The binder covers one broad face of a rice protein, the cupin domain of germin-like protein 1-1. Much of that face is greasy: aromatic and aliphatic side chains on strands and nearby loops, with charged residues among them. A good partner has to cover the grease and answer the charges.

Target, germin-like protein 1-1: AGLKNPGNTNNPAGSNVTAANVQSFPGVNTLGVSMARIDYAPGGQNPPHTHPRATEIIFVLEGVLEVGFITTANKLFTKTVTAGEVFVFPRGLVHFQQNRGHGPAAVIAAFNSQLQGTQAIAATLFAAAPPVPSDVLAKAFRVDVPQVD

Starting binder, 93 residues: SLKKAFKIFMAMVAIILKVFDKYGDELDEEDYFMTLEEFFEKAYYNAKYLNSDVAKEYLEFAEEYSYEEIEEAFEEFLEYMREDGFEFFELFQ

This is the structural model for those sequences.
């Protein structure tokens, strides 16, 4: 068997996305789909985020993951998934994956766009450039401005 | 064989994601989870109702191979992606 080359998960989130270059793959490059591999260290997370222009499906390769999305009615759908199981994240909805296990986890992710976009909720709100004004965030989260800062 | 399995896998993805885009408002939470076997069944079933070139190509390919052969190939594909996936992507660039 060949060497395993999971993505480097030594980072604050504990996860890594490795995109596949399907744009050059004959017969696939015209399907309007794309694929990535996502690796999760123990305790790692793909934090809450959205893909504005695609629905995402994941196929669990290894490990155990808690996954979920939040509907426009603010309802959380969540499931614990393991190898041989599949989960779908609807277009545009906030979703996440969390490795609560003691070993690594990995999935193949696929999207029905090659330009799906990714907006991490925390990074978008709190690390945008230029910054979102602190009073906007404070009112939205019902906290004081020093707490947002 | 691996290239063919990959093409069919991605066609099935395209089919399934079109179903979720089109009919998502009618789905319950349990519809967003499935086993790999259920994924294959849903893709095959829905391909004949989708009027798309992807669905037509998938159905033509599926006439050549048994359902079980397709399942086995994709399970082998996913195991290969677990073990050698990064190098697989580079082989098809």
């Amino acid at each position: 068997a060949g060497l395993k080359n999971p993505g480097n998960t030594n980072n604050p989130a504990g996860s890594n996305v490795t995109a596949a270059n399907v744009q050059s793959f004959p017969g696939v490059n015209t399907l309007g789909v794309s694929m990535a591999r996502i690796d999760y260290a123990p305790g790692g997370q793909n934090p809450p985020h959205t893909h504005p222009r695609a629905t995402e499906i994941i196929f669990v390769l290894e490990g155990v993951l808690e996954v979920g999305f939040i509907t426009t009615a603010n309802k959380l759908f969540t499931k614990t998934v393991t190898a041989g199981e599949v989960f779908v994240f609807p277009r545009g909805l906030v979703h996440f994956q969390q490795n609560r296990g003691h070993g690594p986890a990995a999935v193949i992710a696929a999207f029905n766009s090659q330009l799906q976009g990714t907006q991490a909720i925390a990074a978008t709100l709190f690390a945008a450039a230029p910054p979102v004004p602190s009073d906007v965030l404070a009112k939205a989260f019902r906290v004081d401005v020093p707490q947002v800062d | 064989s691996l290239k063919k399995a990959f093409k069919i896998f991605m066609a099935m993805v395209a089919i399934i994601l079109k179903v979720f885009d089109k009919y998502g408002d009618e789905l319950d939470e349990e519809d967003y989870f499935m086993t790999l076997e259920e994924f294959f069944e849903k893709a095959y079933y829905n391909a004949k109702y989708l009027n798309s070139d992807v669905a037509k190509e998938y159905l033509e390919f599926a006439e050549e191979y048994s359902y079980e052969e397709i399942e086995e190939a994709f399970e082998e594909f996913l195991e290969y992606m677990r073990e050698d996936g990064f190098e697989f992507f580079e082989l098809f660039q």

Every structure and every verdict here was computed, not measured, so whether any of these designs binds is unknown.

In the starting model, the binder's helix 1 crossed the target's F25, V28, M35 and F59, and its D21 formed a salt bridge with the target's R91. Binder residues Y32, M34 and L36 made backbone hydrogen bonds with the target's V88, V86 and G84. Helix 4 covered L61 and I108. Each candidate below changed the current lead, and replaced it only if computed to be better.

## Candidate 1: helix 1, a loop and helix 4

The substitutions were F6→M / E29→L / F86→G. Together they were computed to be neutral, so the current lead stayed. M6 kept the target's F25 and M35 but lost V28. L29 still met F77 and added F69 and K75, while G86 gave up T18. Leucine's greasy contacts may have offset the losses elsewhere.

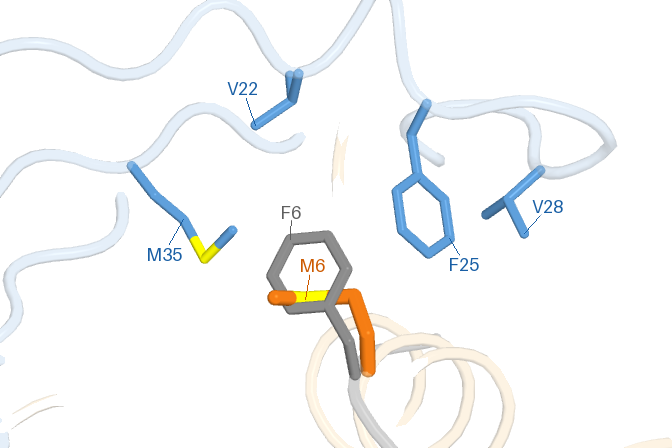
Close-up of F6→M, with the old side chain gray, the new one orange and the target's V22, F25, V28 and M35 blue. Each close-up shows one of several predicted models, with close polar atoms joined by dashes; only those that persist from model to model count as bonds in the text.

## Candidate 2: strand 1, helix 2 and helix 4

Next came F33→M / F39→M / M81→Q, computed to be strongly unfavorable; the lead stayed. M33 touched the same target residues as F33 had: K79, V81, E85 and F87. M39, however, left I57 and F59 for V86, and Q81 lost I108 and its backbone hydrogen bond to R37. The binder also shifted, and F6 lost all its contacts. Polar glutamine was probably a poor match for the greasy I108.

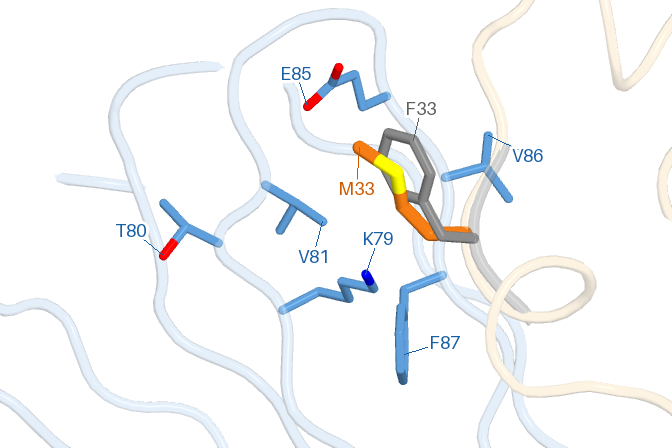
Close-up of F33→M beside the target's K79, T80, V81, E85, V86 and F87.

## Candidate 3: helix 1 and helix 4

This candidate carried K7→I / R82→K / F92→L. The set was computed to be neutral and was not kept. I7 only grazed the target's P26 and V28, where K7 had rested on G27 and V28. K82 let go of L61, and L92 held F25 as before. The contacts do not show why these losses cost so little.

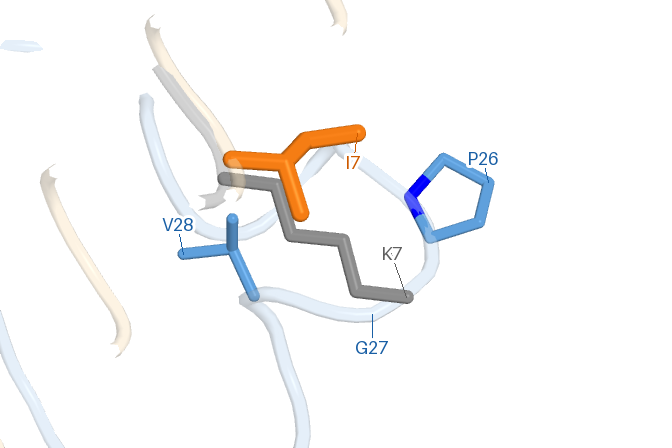
Close-up of K7→I near the target's P26, G27 and V28.

## Candidate 4: helix 1, strand 1 and helix 2

Here the substitutions were K18→E / F33→L / L36→R. They were computed to be favorable, and all three entered the current lead. Residue 18 had no steady contact before or after. L33 gave up the target's V81 but kept K79, E85 and F87. R36 left F59 yet kept its backbone bond with G84. Elsewhere, V13 reached V33, and F74 and L78 reached F59. That added greasy cover may have helped, though no single substitution can claim it.

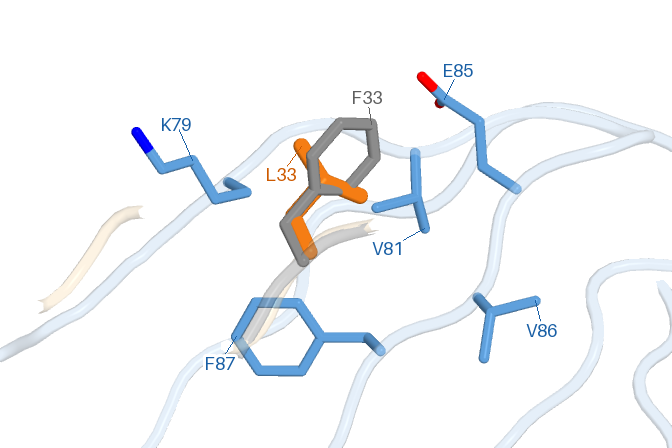
Close-up of F33→L beside the target's K79, V81, E85, V86 and F87.

## Candidate 5: helix 1 and helix 4

I16→M / D84→Q / F89→V was computed to be unfavorable, and the lead stood. M16 grazed the target's I57 just as I16 had. V89 exchanged A20 and F25 for A19. Q84 lost the salt bridge with K4, as an uncharged side chain must, which may be part of the cost. The binder also moved, and V13 lost V33 and A110.

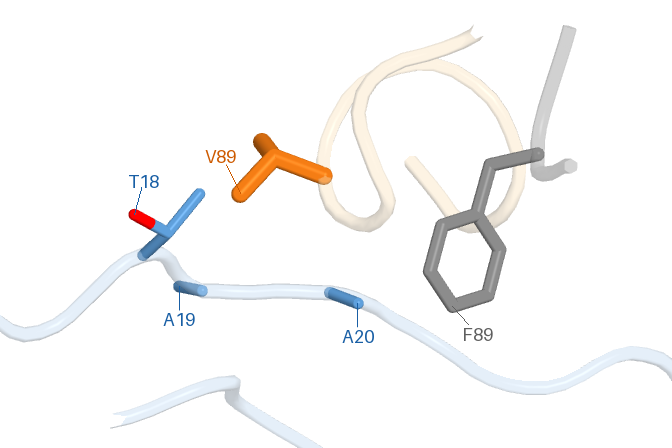
Close-up of F89→V near the target's T18, A19 and A20, with the old binder laid onto the new pose.

## Candidate 6: helix 1, a loop and helix 2

The four substitutions V13→M / L17→N / E29→A / R36→F were computed to be strongly unfavorable, and none was kept. M13 lost the target's V33 and F59, N17 lost F111, and F36 lost its backbone bond with G84. A29 still met F77. As the binder shifted, F39 and F74 also came away from F59. Losing so much greasy contact around F59 may explain the result.

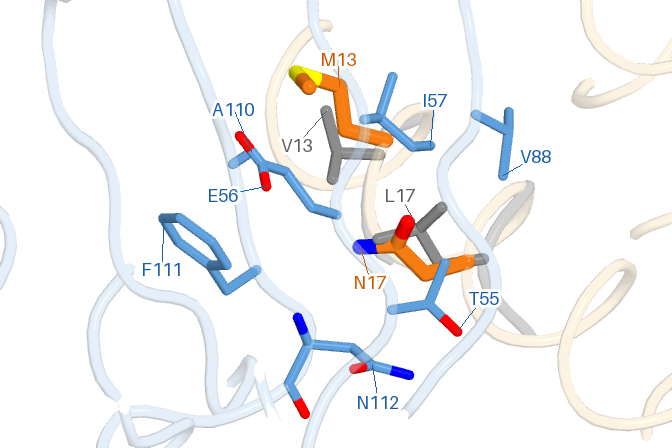
Close-up of V13→M and L17→N near the target's T55, E56, I57, V88, A110, F111 and N112.

## Candidate 7: helix 1 and helix 4

With L17→M / F20→E / F74→P, the outcome was again computed to be strongly unfavorable, leaving the lead unchanged. In the lead, L17 lay against the target's T55, I57, F111 and N112, F20 against V88, and F74 against F59. The new complex was modelled too uncertainly for its contacts to be read. A charged glutamate facing greasy V88 is one plausible problem.

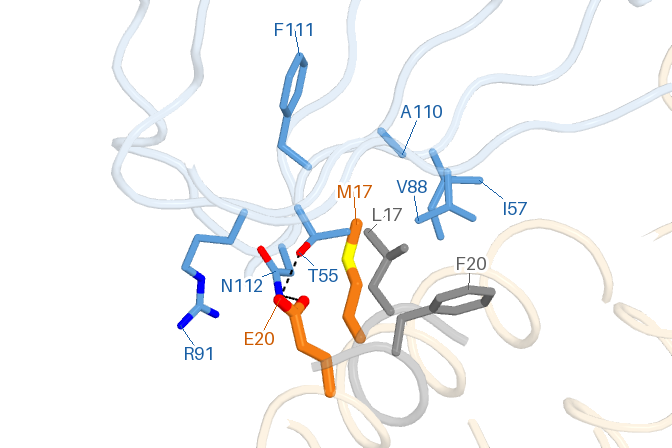
Close-up of L17→M and F20→E near the target's T55, I57, V88, R91, A110, F111 and N112.

## Candidate 8: helix 1, strand 1 and helix 4

L17→Y / L33→I / F92→H followed. This set too was computed to be strongly unfavorable and was dropped. Y17 kept every contact of L17 and added hydrogen bonds to the target's backbone at T55, A110 and F111. Yet nearby D21 lost its bonds to T55 and N112 and its salt bridge with R91. I33 exchanged E85 for V81, and H92 lost F25. The lost charge pairing may have outweighed what tyrosine gained.

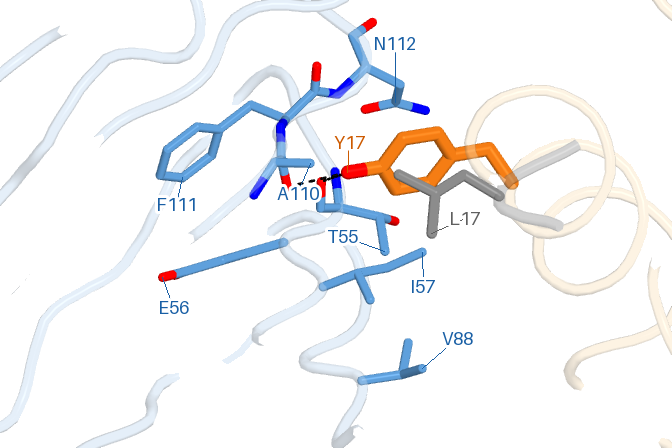
Close-up of L17→Y near the target's T55, E56, I57, V88, A110, F111 and N112.

## Candidate 9: helices 1, 2 and 4

K22→E / R36→Q / R82→K / F92→L was computed to be neutral, so the lead held. Residue 22 had no steady contact either way. Q36 stayed on the target's G84, K82 on L61 and L92 on F25. With the main contacts intact, a flat result is unsurprising.

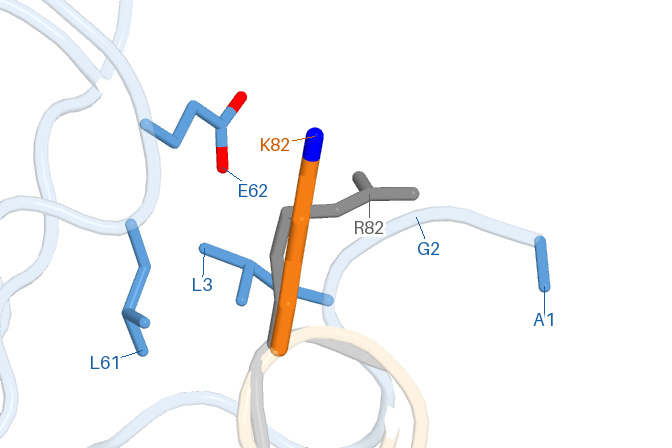
Close-up of R82→K near the target's A1, G2, L3, L61 and E62.

## Candidate 10: helix 1 and helix 4

The substitutions F9→H / F20→G / F74→L were computed to be unfavorable, and the lead was retained. H9 kept the target's F59 but lost M35, and L74 lost F59. G20 left V88 uncovered, probably because glycine has no side chain to cover it. The binder shifted, costing V13 its contacts with V33 and A110.

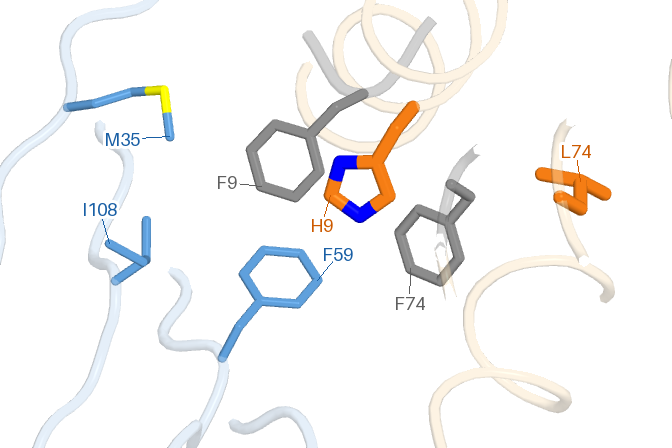
Close-up of F9→H and F74→L near the target's M35, F59 and I108.

## Candidate 11: helix 1 and a loop

V13→M / A14→F / F20→W / Y32→L was computed to be strongly unfavorable, so nothing carried over. W20 kept the target's V88 and added P90, and L32 lost only F77. M13, though, exchanged V33, F59 and A110 for I57 alone. F14 pressed on V33 while F6 lost F25 and V28. The much larger side chain at 14 may have pushed helix 1 out of place.

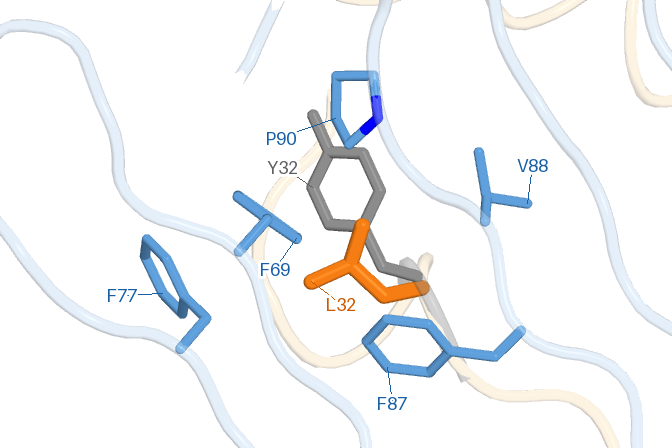
Close-up of Y32→L near the target's F69, F77, F87, V88 and P90.

## Candidate 12: helix 1 and helix 4

This candidate combined K3→M / L17→A / F86→V / F89→L. It was computed to be favorable and became the current lead, with all four substitutions. M3 gained the target's F25 and V28, where K3 had no steady contact; its greasy side chain probably suits them better. A17 kept T55 and N112, while neighboring I16 took up I57. V86 moved from T18 to P6 and R37, and L89 covered T18, A20, A36 and R37. Their separate shares are unknown.

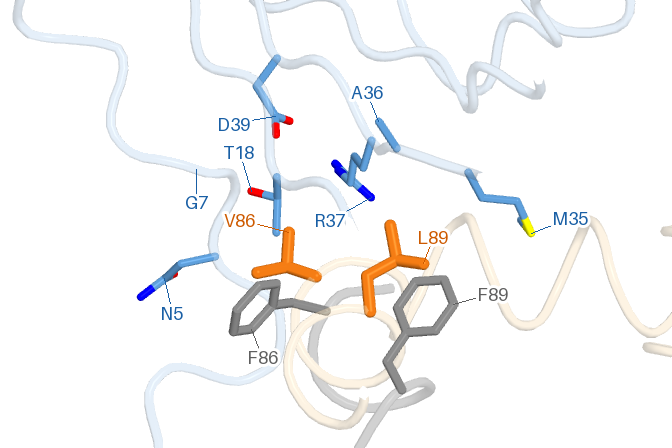
Close-up of F86→V and F89→L near the target's N5, G7, T18, M35, A36, R37 and D39.

## Candidate 13: helix 1, helix 3 and helix 4

V13→F / E57→F / R82→L / F92→Q was computed to be strongly unfavorable against the new lead, which stayed. F13 lost the target's V33 and F59, perhaps because it is too large for valine's place. F57 still met L31. L82 kept L61 but lost its backbone bond to R37, and Q92 kept F25 but lost S24.

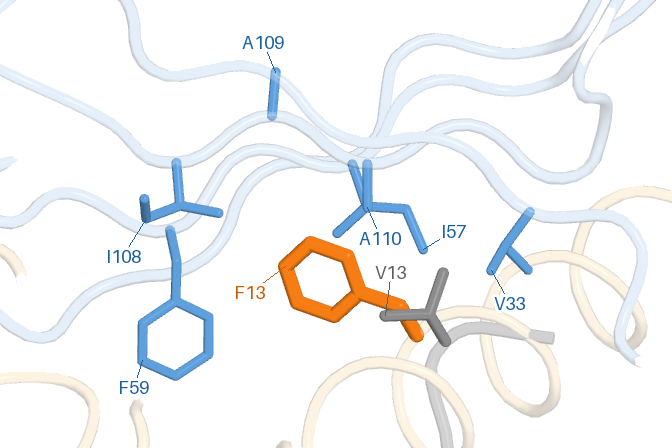
Close-up of V13→F near the target's V33, I57, F59, I108, A109 and A110.

## Candidate 14: strand 1, helix 2 and helix 4

L33→H / R36→Y / E72→K / R82→K was computed to be neutral and was not adopted. H33 added a hydrogen bond to the target's E85, Y36 spread over F59, G84, E85 and V86, and K82 formed a salt bridge with E62. Residue 72 stayed free of steady contact. Against these gains, V13 lost V33 and E57 lost L31. The contacts alone do not explain the even balance.

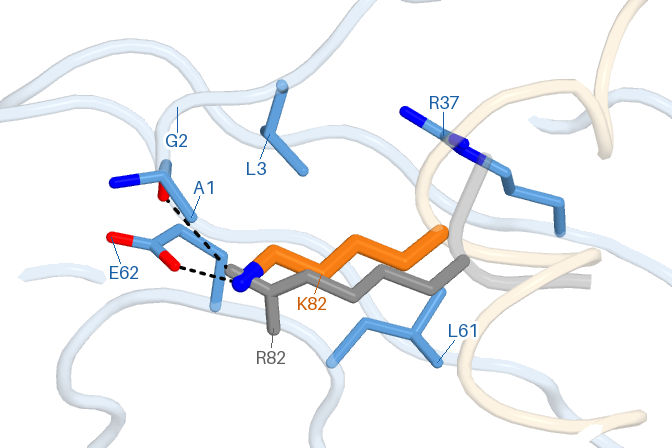
Close-up of R82→K near the target's A1, G2, L3, R37, L61 and E62.

## Candidate 15: a loop and helix 4

Y32→F / D84→L / E87→K was also computed to be neutral; the lead remained. F32 kept the target's F69, F87, V88 and P90, kept the backbone bond with V88, and added F77. The aromatic ring probably matters more here than the hydroxyl. L84 moved from K4 to T18, and K87 lost only a faint touch on L3.

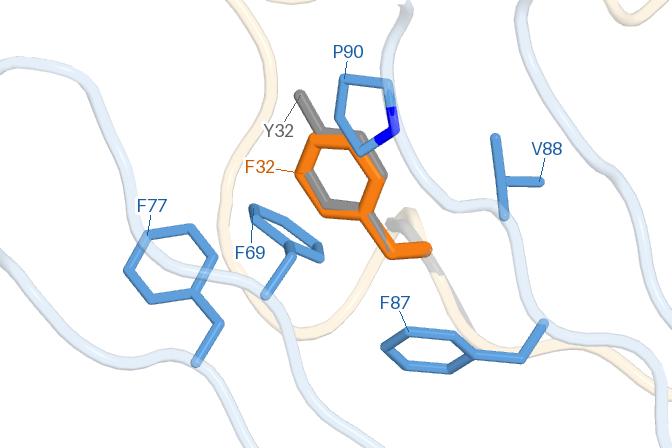
Close-up of Y32→F near the target's F69, F77, F87, V88 and P90.

## Candidate 16: helix 1, strand 1 and helix 4

The set M3→T / D21→P / L33→I / E87→N was computed to be strongly unfavorable, and the lead was kept. T3 lost the target's F25 and V28. P21 lost the bonds to T55 and N112 and the salt bridge with R91; uncharged proline cannot replace that pairing, a likely part of the cost. I33 again exchanged E85 for V81.

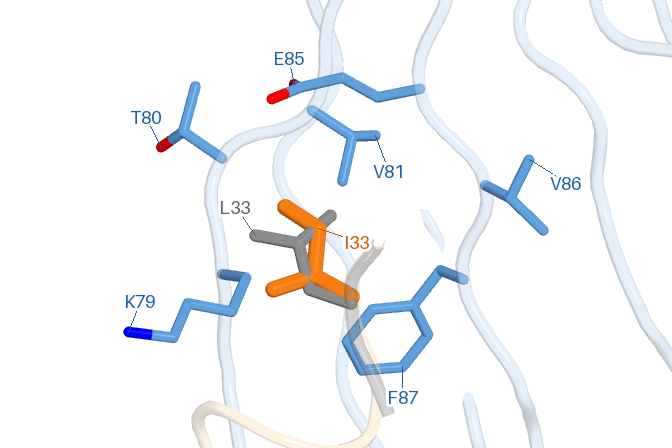
Close-up of L33→I beside the target's K79, T80, V81, E85, V86 and F87.

## The design that remained

The best design overall was candidate 12, which also carries the substitutions from candidate 4. Against the starting binder it was computed to be strongly favorable.

Final binder: SLMKAFKIFMAMVAIIAEVFDKYGDELDEEDYLMTREEFFEKAYYNAKYLNSDVAKEYLEFAEEYSYEEIEEAFEEFLEYMREDGVEFLELFQ

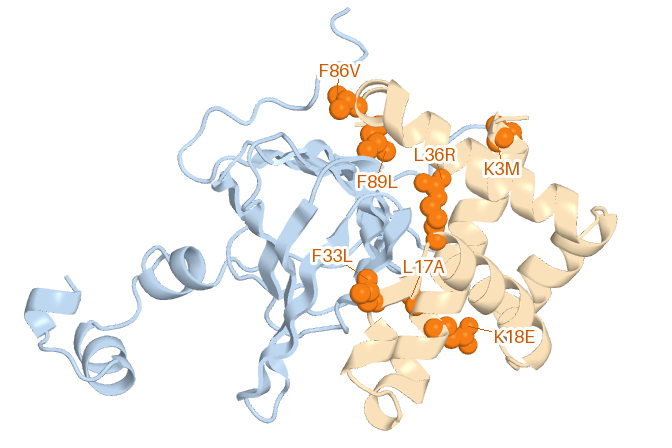
The whole final complex, with the target pale blue, the binder pale orange and the side chains that differ from the start shown as orange spheres.

## What this surface asks of a binder

The predictions favor a greasy helix 1 with well-judged sizes. Valine suited position 13: methionine and phenylalanine there both lost the target's V33 and F59, always in unfavorable sets. Position 20 favored phenylalanine over glutamate, glycine or tryptophan, and position 3 favored methionine over threonine, though other changes came along each time. Alanine sufficed at 17, where larger or more polar side chains appeared only in unfavorable sets.

Aspartate at 21 is worth protecting, since it answers the target's R91. An aromatic ring seems to serve at 32, with or without a hydroxyl. At 33, leucine came with a gain and histidine was tolerated, while isoleucine appeared only in strongly unfavorable sets. Position 36 accepted arginine, glutamine or tyrosine beside G84.

On helix 4, valine at 86 and leucine at 89 arrived together in a favorable set, whereas valine at 89 did not fare well. Lysine could stand in for arginine at 82, and leucine for phenylalanine at 92.

What to avoid, as far as these combined changes can show, is charge or missing bulk against V88, oversized side chains at 13, and anything that costs D21 its partners. Extra contacts alone were no guarantee of a better prediction.